Side-chain replacements in a nanobody designed against dodecin

The target was dodecin from Microvirga: MSIVKMVELSSQSTSSWEDATRQAVERASQSLRNIRSVWVKEFEAVVENEQVTQFRVVLKVAFQLEEGTSARSTRSMGSEEIQGLE

The starting binder was a 125-residue nanobody: QVQLQESGGGLVQPGGSLRLSCAASGFSVSTSNMSWVRQAPGEGREWVSYIFALLNITYYADSVKGRFTIARDNVKNTLYLLMDSLKSDDTAVYYCARASGKGQILFDTTGLGVWGQGTQVTVSS

This is the structural model for those sequences.
Amino acid sequence: MSIVKMVELSSQSTSSWEDATRQAVERASQSLRNIRSVWVKEFEAVVENEQVTQFRVVLKVAFQLEEGTSARSTRSMGSEEIQGLE
Amino acid sequence: QVQLQESGGGLVQPGGSLRLSCAASGFSVSTSNMSWVRQAPGEGREWVSYIFALLNITYYADSVKGRFTIARDNVKNTLYLLMDSLKSDDTAVYYCARASGKGQILFDTTGLGVWGQGTQVTVSS
């Protein structure tokens, strides 16, 4: 049986949206197995003192559950969000 | 009139190199998310590589990483797959395909809506 689960995450980079996206997929791969696809939902630039200081992306990650797969990063413990920033 | 046409396949010895081309018509490769997929005799389709057009991010299957490179020529409206260090396991028909969604990054063959007819790559043992 193939079950696909979806999680949403946010990532940011001081360099670029490309870097933020690459880091987000890499971080998700550390916690989730068998990532099938990623939807890039939003791009945002954080501006301070007339300068872009962060390039932020919001992603939806689709991954396939298999026997024995752990989804530790999807359990709620108040700080389980990828990026851990508030 | 959306079409993809692959070329550049052929017979090559192990360790050799090939460049596959995928000429697109009816749409722009510069704004389209594109994939290379291969199918060996008697096997299912295997995702090989993907380019996320907006950010120019590329992805590769573990089996080809470090050996294959996906690239675009926006002037010629052509997608490429540069293949180095070819092995017998790389023998397959290679297809280029366009993803249906603009925001998608795909690591499998689902969600690919437009396909070429394929080009044969044979790596002799």
């Amino acid at each position: 049986m193939s079950i696909v689960k979806m999680v949403e995450l946010s990532s940011q980079s001081t360099s670029s949206w490309e870097d933020a996206t690459r880091q987000a997929v890499e971080r998700a791969s550390q916690s989730l197995r068998n990532i099938r696809s990623v939807w890039v939902k939003e791009f945002e630039a954080v501006v301070e003192n007339e300068q872009v200081t962060q390039f932020r992306v919001v992603l939806k990650v689709a991954f396939q559950l298999e026997e024995g797969t752990s989804a530790r990063s999807t359990r709620s413990m108040g700080s389980e969000e990828i990026q851990g920033l508030e | 009139q959306v079409q993809l046409q692959e070329s550049g396949g052929g017979l090559v010895q192990p360790g050799g190199s090939l460049r596959l081309s995928c000429a697109a018509s009816g749409f722009s490769v510069s704004t389209s998310n594109m994939s290379w997929v291969r199918q060996a005799p008697g096997e299912g389709r295997e995702w090989v590589s993907y380019i996320f057009a907006l950010l120019n991010i590329t992805y590769y299957a573990d089996s080809v990483k470090g050996r294959f490179t996906i690239a675009r020529d926006n002037v010629k409206n052509t997608l490429y797959l540069l293949m180095d260090s070819l092995k017998s396991d790389d023998t397959a028909v290679y297809y280029c395909a366009r993803a249906s969604g603009k925001g998608q990054i795909l690591f499998d063959t689902t969600g690919l809506g437009v396909w070429g007819q394929g080009t044969q790559v044979t790596v002799s043992s």

The site combined a target helix, carrying Trp17, Glu18, Thr21, Arg22 and Val25, with a mostly beta-strand stretch from Ile35 to Phe43. The nanobody's second binding loop, CDR2, laid hydrophobic side chains against the helix and against target Val40 and Phe43. Its third loop, CDR3, ran along the strand, making backbone hydrogen bonds to target Arg36, Val38 and Val40 and a salt bridge to Arg36. Residues are numbered sequentially along each chain, without an antibody numbering scheme.

Each mutant was made from, and compared with, the best design so far, called the parent. All structures and effects described here came from computational predictions assessed at the binding interface, and none was measured.

Mutant 1. Phe52Tyr added a hydroxyl to a CDR2 ring that rested on target Val40. Our calculations indicated that the replacement disfavored complex formation, so the parent was kept. The mutant had no reliably predicted position on the target, which left its contacts unknown. A plausible reading is that the hydroxyl brought unwanted bulk and polarity to a close hydrophobic contact.

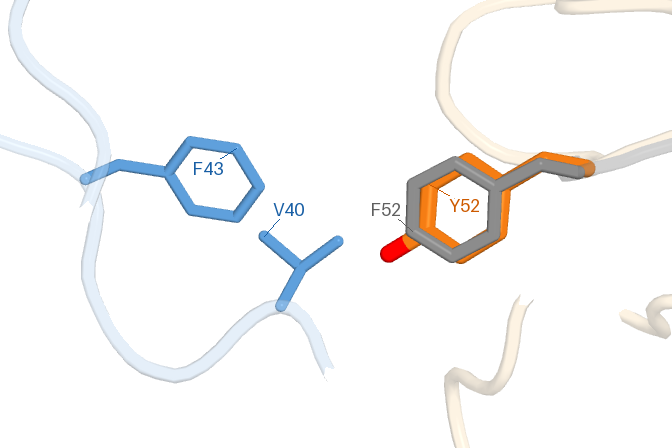
Phe52Tyr is overlaid on the parent's pose near target Val40 and Phe43, with the old side chain in gray, the new one in orange and target residues in blue. Here and below, any dashes link polar atoms that lie close in one sampled model; the text goes by what most predictions agree on, which may be fewer bonds.

Mutant 2. Gly103Met put a long, flexible side chain on a CDR3 residue whose backbone hydrogen-bonded to that of target Val40. If this replacement went ahead, the parent was predicted to remain the better binder, and Gly103 stayed. No dependable complex emerged. Methionine may have been hard to accommodate where the two backbones came together.

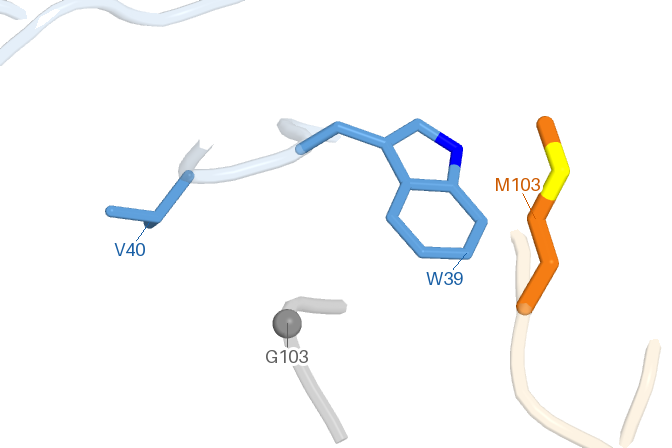
Gly103Met is superimposed on the parent's pose beside target Trp39 and Val40.

Mutant 3. Ile57Leu moved the branch point of a CDR2 side chain that lay against Glu18, Thr21 and Arg22 of the target helix. This change within the binding region was predicted to favor binding, and the mutant became the parent. Leu57 still touched Glu18 and Thr21, though not Arg22 in this model, so the contacts did not explain the gain. Leucine, which branches farther from the backbone, may simply have fitted more comfortably.

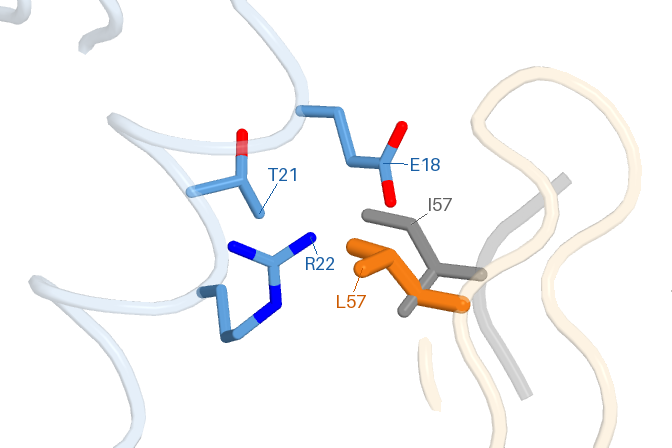
Ile57Leu is shown with target Glu18, Thr21 and Arg22.

Mutant 4. Tyr59Val shortened a CDR2 residue that, in the new parent, leaned on Val25 of the target helix. The replacement appeared to impair predicted binding severely and was dropped. The modelling could not settle where this mutant sat. Although valine is hydrophobic, it probably lacked the reach and broad face that the aromatic ring had offered to Val25.

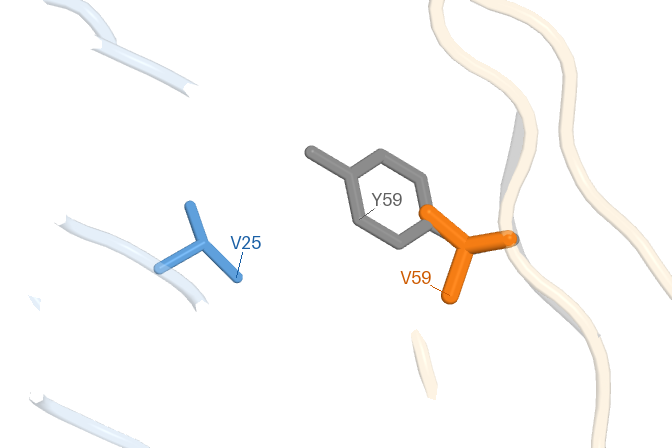
Tyr59Val is laid over the parent's pose next to target Val25.

Mutant 5. Asn56Gly removed a CDR2 side chain that made no consistent contact with the target. Our calculations indicated that this strongly disfavored complex formation, and Asn56 was retained. There was no trustworthy model of the complex, nor a lost contact to blame. Glycine frees the backbone, so it may have loosened the loop that presented the neighboring binder residues Leu55 and Leu57.

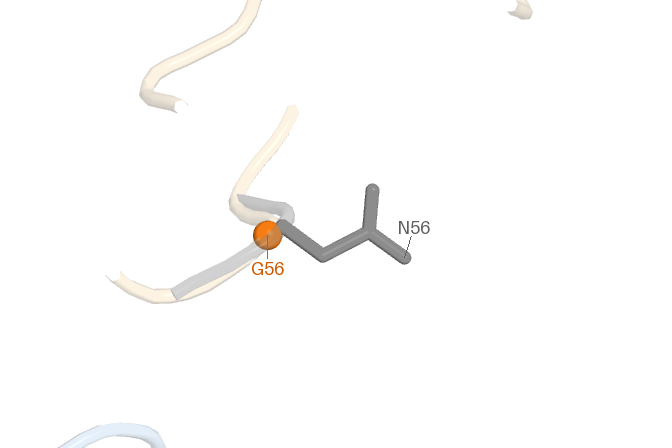
Asn56Gly is overlaid on the parent's pose, with no target residue near enough to be drawn.

Mutant 6. Gly103Met was tried again, now in the parent carrying Leu57, where the glycine still paired with the backbone of target Val40. With this replacement, the parent was expected to be the better binder by a wide margin, and it stayed. The mutant's placement was again uncertain. A loss in both backgrounds suggested a local difficulty with methionine beside the target strand.

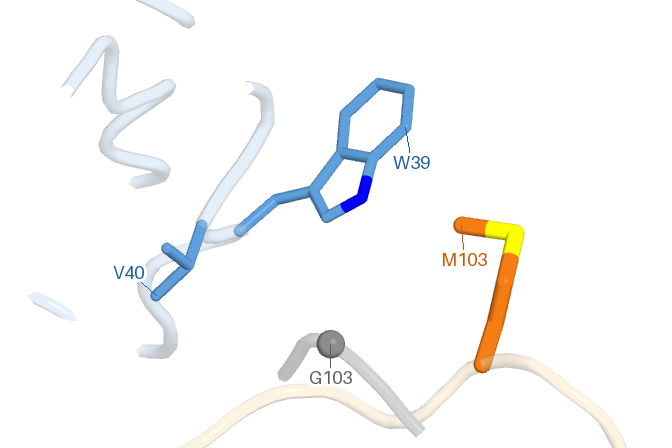
Gly103Met is laid onto the pose of the Leu57 parent, with target Trp39 and Val40.

Mutant 7. Thr110Ala trimmed a CDR3 residue that only grazed target Arg36. This change at the edge of the binding region was computed to disfavor binding heavily, so it was not kept. The mutant could not be placed with any certainty, and so faint a contact hardly accounted for the loss. Threonine's hydroxyl or branched shape may have helped to hold CDR3 in position.

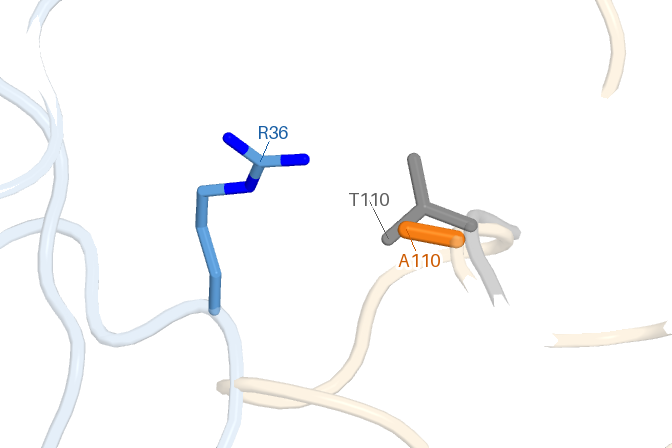
Thr110Ala is superimposed on the parent's pose near target Arg36.

Mutant 8. Asp108Trp exchanged the CDR3 carboxylate that formed a salt bridge with target Arg36 for a large, neutral ring system. In the predictions it appeared to impair binding greatly, and the parent stood. No convincing arrangement of the two proteins was found. Tryptophan could not supply the negative charge that complemented the arginine, although its bulk may have contributed as well.

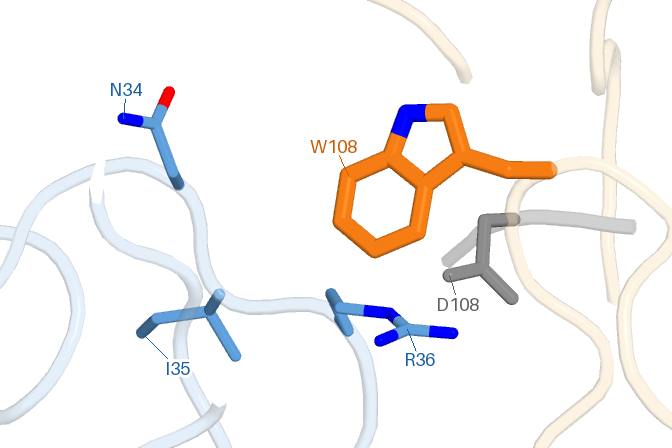
Asp108Trp is overlaid on the parent's pose beside target Asn34, Ile35 and Arg36.

Mutant 9. Phe107Gly deleted a CDR3 ring that covered target Ile35, Arg36 and Ser37, at a residue whose backbone also hydrogen-bonded to that of Arg36. Our calculations indicated that complex formation was much less favorable, and Phe107 remained. The mutant's binding geometry was unresolved. Glycine can make the same backbone bond in principle, so the likelier costs were the lost packing surface and a floppier loop.

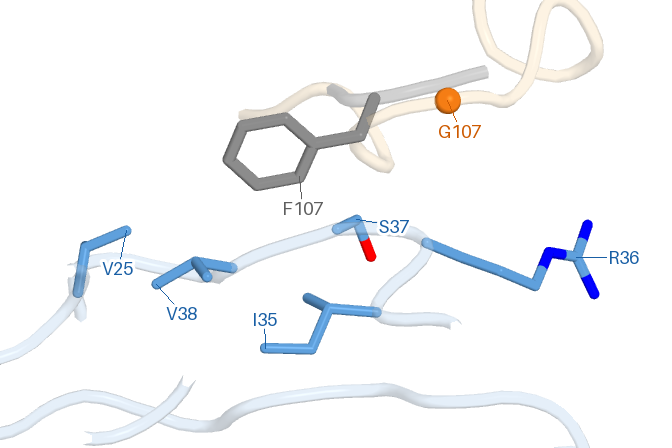
Phe107Gly is laid over the parent's pose among target Val25, Ile35, Arg36, Ser37 and Val38.

Mutant 10. Gly103Lys introduced a long, positively charged side chain where CDR3 met the backbone of target Val40. Had it gone ahead, the predicted binding would have fallen far below the parent's, so it was set aside. Like methionine, lysine gave no reliable complex. Since one is neutral and the other charged, their shared length and flexibility seemed a likelier problem than charge alone.

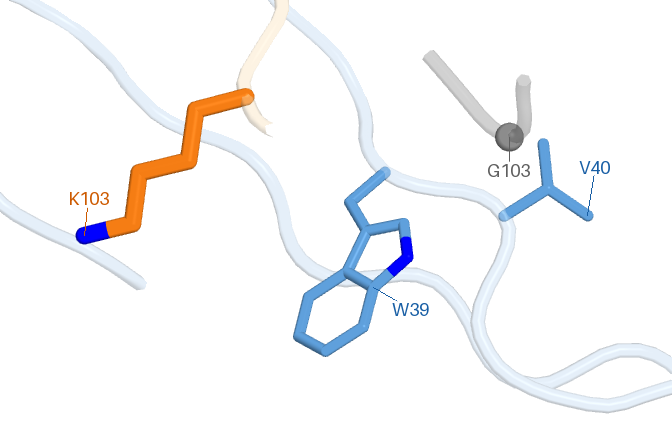
Gly103Lys is superimposed on the parent's pose with target Trp39 and Val40.

Mutant 11. Gly101His added an imidazole ring at a CDR3 position with no lasting target contact. This replacement within the binding loop was predicted to favor binding strongly, and it joined Leu57 in the new parent. His101 lay against target Trp39, while binder Gln104 gained both packing and a hydrogen bond with target Ser37. The ring probably made use of available tryptophan surface, and replacing a glycine may also have steadied the loop.

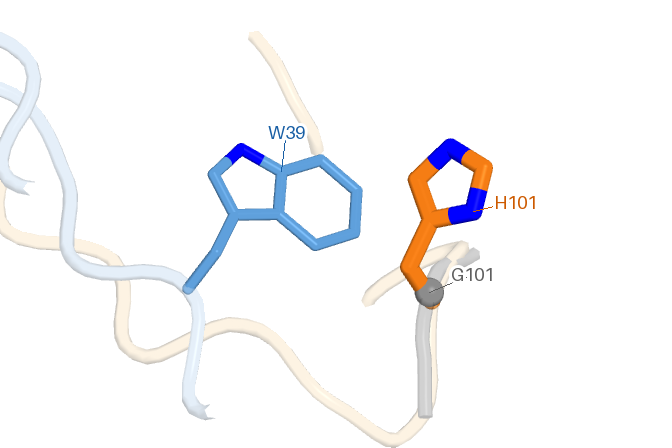
Gly101His is shown beside target Trp39.

Mutant 12. Ile105Tyr enlarged a CDR3 residue that hydrogen-bonded through its backbone to target Val38 and, in this parent, touched target Val40. It appeared to impair modelled binding sharply and went no further. The calculations gave no clear placement for the mutant. A long, rigid ring with a polar tip may have crowded the space beside these valines and disturbed the backbone pairing.

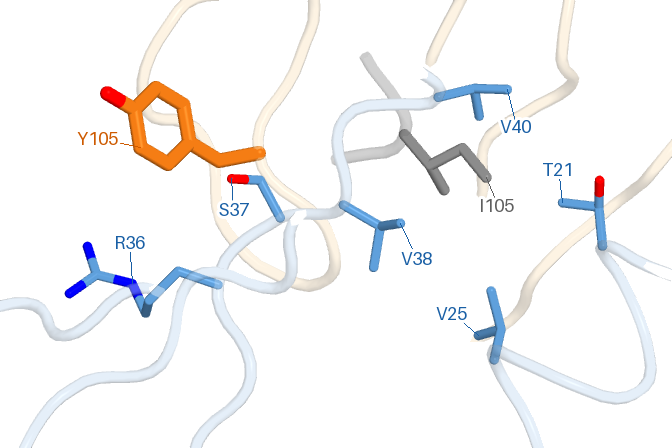
Ile105Tyr is overlaid on the parent's pose with target Thr21, Val25, Arg36, Ser37, Val38 and Val40.

Mutant 13. Gly103Asn placed a short amide side chain on the CDR3 residue paired with the backbone of target Val40. Our calculations indicated that it favored complex formation, and it was carried forward with Leu57 and His101. Asn103 kept the backbone bond and added packing against target Trp39, while the binder shifted and its Ile105 lost contact with Val40. A compact side chain apparently fitted where longer ones had not. However, methionine and lysine were tried before His101 was present, so the background may also have mattered.

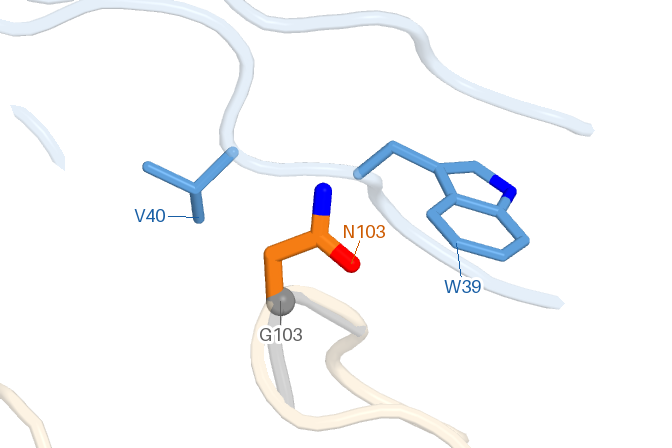
Gly103Asn is shown with target Trp39 and Val40, with the previous binder laid onto the new pose.

Mutant 14. Phe52Trp put a larger aromatic group at the CDR2 position resting on target Val40. If it were adopted, the parent was predicted to be much the better binder, so Phe52 stayed. Trp52 reached target Phe43 as well as Val40, but the binder moved and its Leu55 lost contact with target Thr21. Together with the tyrosine result, this suggested a space sized for phenylalanine, where extra bulk could cost packing elsewhere.

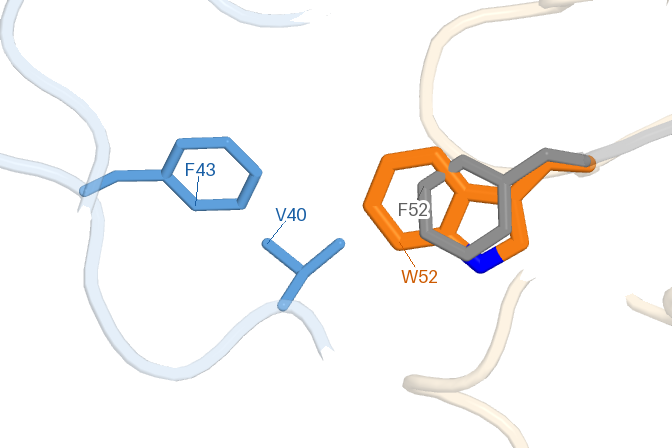
Phe52Trp is shown next to target Val40 and Phe43.

Mutant 15. Asn103Trp replaced the CDR3 residue that touched target Trp39 and bonded to the backbone of target Val40. This change within the binding region was expected to disfavor binding, and Asn103 was kept. Trp103 preserved the backbone bond but, despite its size, no longer packed against Trp39. That fitted the idea that this position was better served by a compact side chain.

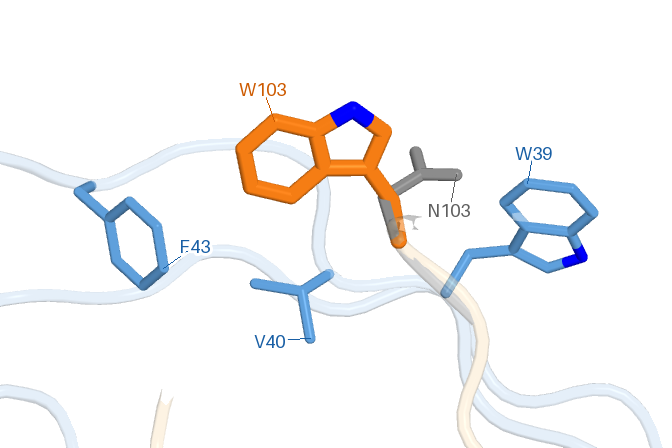
Asn103Trp is shown with target Trp39, Val40 and Phe43.

Mutant 16. Tyr59Phe took the hydroxyl off the CDR2 ring that contacted target Val25. It appeared to have essentially no effect on predicted binding, and the parent was left unchanged. Phe59 maintained the Val25 contact despite a shift in the binder's position. Set beside the large loss with valine, this implied that the ring mattered and the hydroxyl added little.

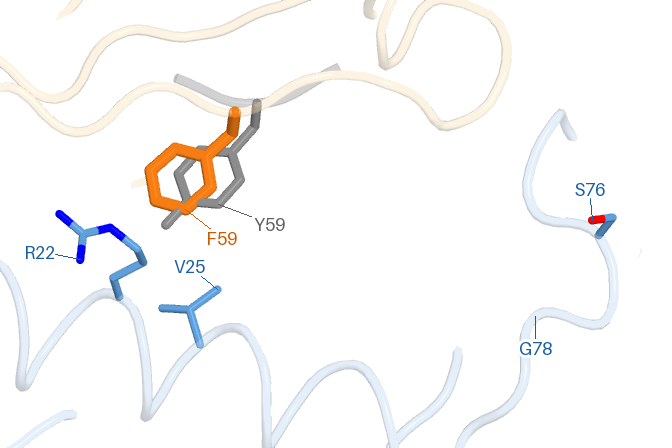
Tyr59Phe is shown among target Arg22, Val25, Ser76 and Gly78.

Mutant 17. Leu55Asp put a negative charge on a CDR2 residue nestled among target Trp17, Glu18, Thr21 and Phe43. Our calculations indicated that it strongly disfavored complex formation, and it was discarded. The binder adopted a different pose, in which Asp55 formed a salt bridge with target Arg56 but lay near the like charge of target Glu44. The original, largely hydrophobic patch probably could not accommodate a carboxylate, and the new salt bridge did not appear to compensate.

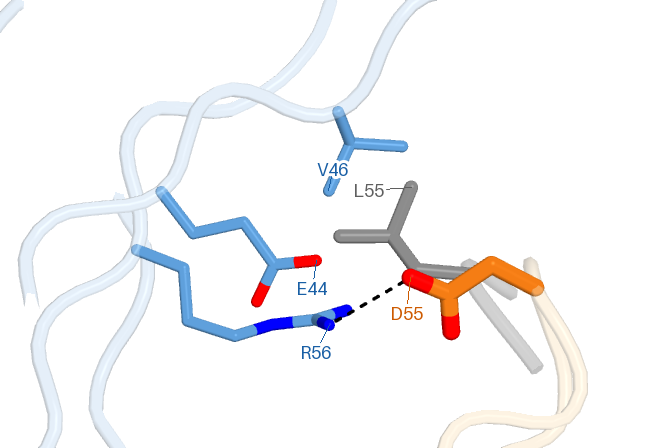
Leu55Asp is shown near target Glu44, Val46 and Arg56, with the parent laid onto the new pose.

Mutant 18. Leu106Tyr enlarged a CDR3 residue that only brushed target Arg36 and Ser37. If this replacement went ahead, the parent was expected to remain the better binder, so Leu106 stayed. Tyr106 packed against Ser37, but the binder shifted. Its His101 and Asn103 both left target Trp39, and its Gln104 lost the hydrogen bond to Ser37. The local gain was probably outweighed by these losses along the loop.

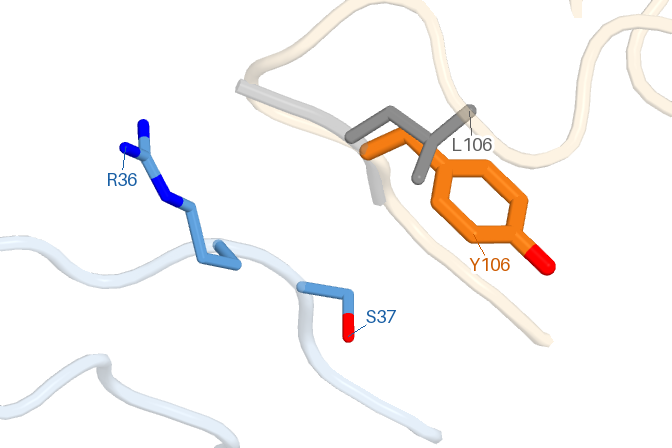
Leu106Tyr is shown beside target Arg36 and Ser37.

The best design of the series was mutant 13, which carried Ile57Leu/Gly101His/Gly103Asn: QVQLQESGGGLVQPGGSLRLSCAASGFSVSTSNMSWVRQAPGEGREWVSYIFALLNLTYYADSVKGRFTIARDNVKNTLYLLMDSLKSDDTAVYYCARASHKNQILFDTTGLGVWGQGTQVTVSS

It was predicted to bind far better than the starting nanobody, and its interface was modelled with confidence. In that model, binder Leu57 touched target Arg22 as well as Glu18 and Thr21.

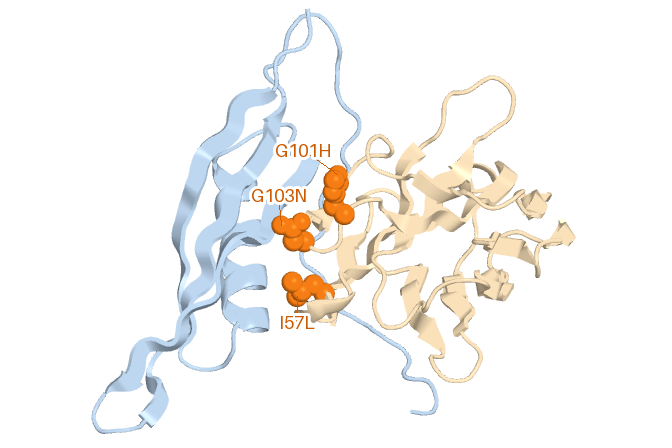
The whole final complex is shown with the target in pale blue, the binder in pale orange and the side chains of Ile57Leu/Gly101His/Gly103Asn as orange spheres.

Against the target helix and nearby Val40 and Phe43, the predictions favored a closely fitted hydrophobic CDR2. That meant phenylalanine at binder position 52, leucine at 55 and 57, and an aromatic ring, either tyrosine or phenylalanine, at 59 to reach target Val25. Binder Leu54 also lay against target Phe43, although it was never varied.

Along the target strand, they favored a CDR3 that kept its backbone hydrogen bonds through positions 103, 105 and 107. The preferred binder side chains were histidine at 101 and a compact asparagine at 103 against target Trp39, isoleucine at 105, phenylalanine at 107 over target Ile35 to Ser37, and aspartate at 108 opposite target Arg36. Binder Gln104, also never varied, hydrogen-bonded to target Ser37.

The predictions argued against extra bulk at binder positions 52, 105 and 106, long or large side chains at 103, a negative charge at 55, and giving up the rings at 59 and 107 or the aspartate at 108. They also favored keeping binder Asn56 and Thr110, which had little or no contact with the target but may have supported the loops that carried the interface.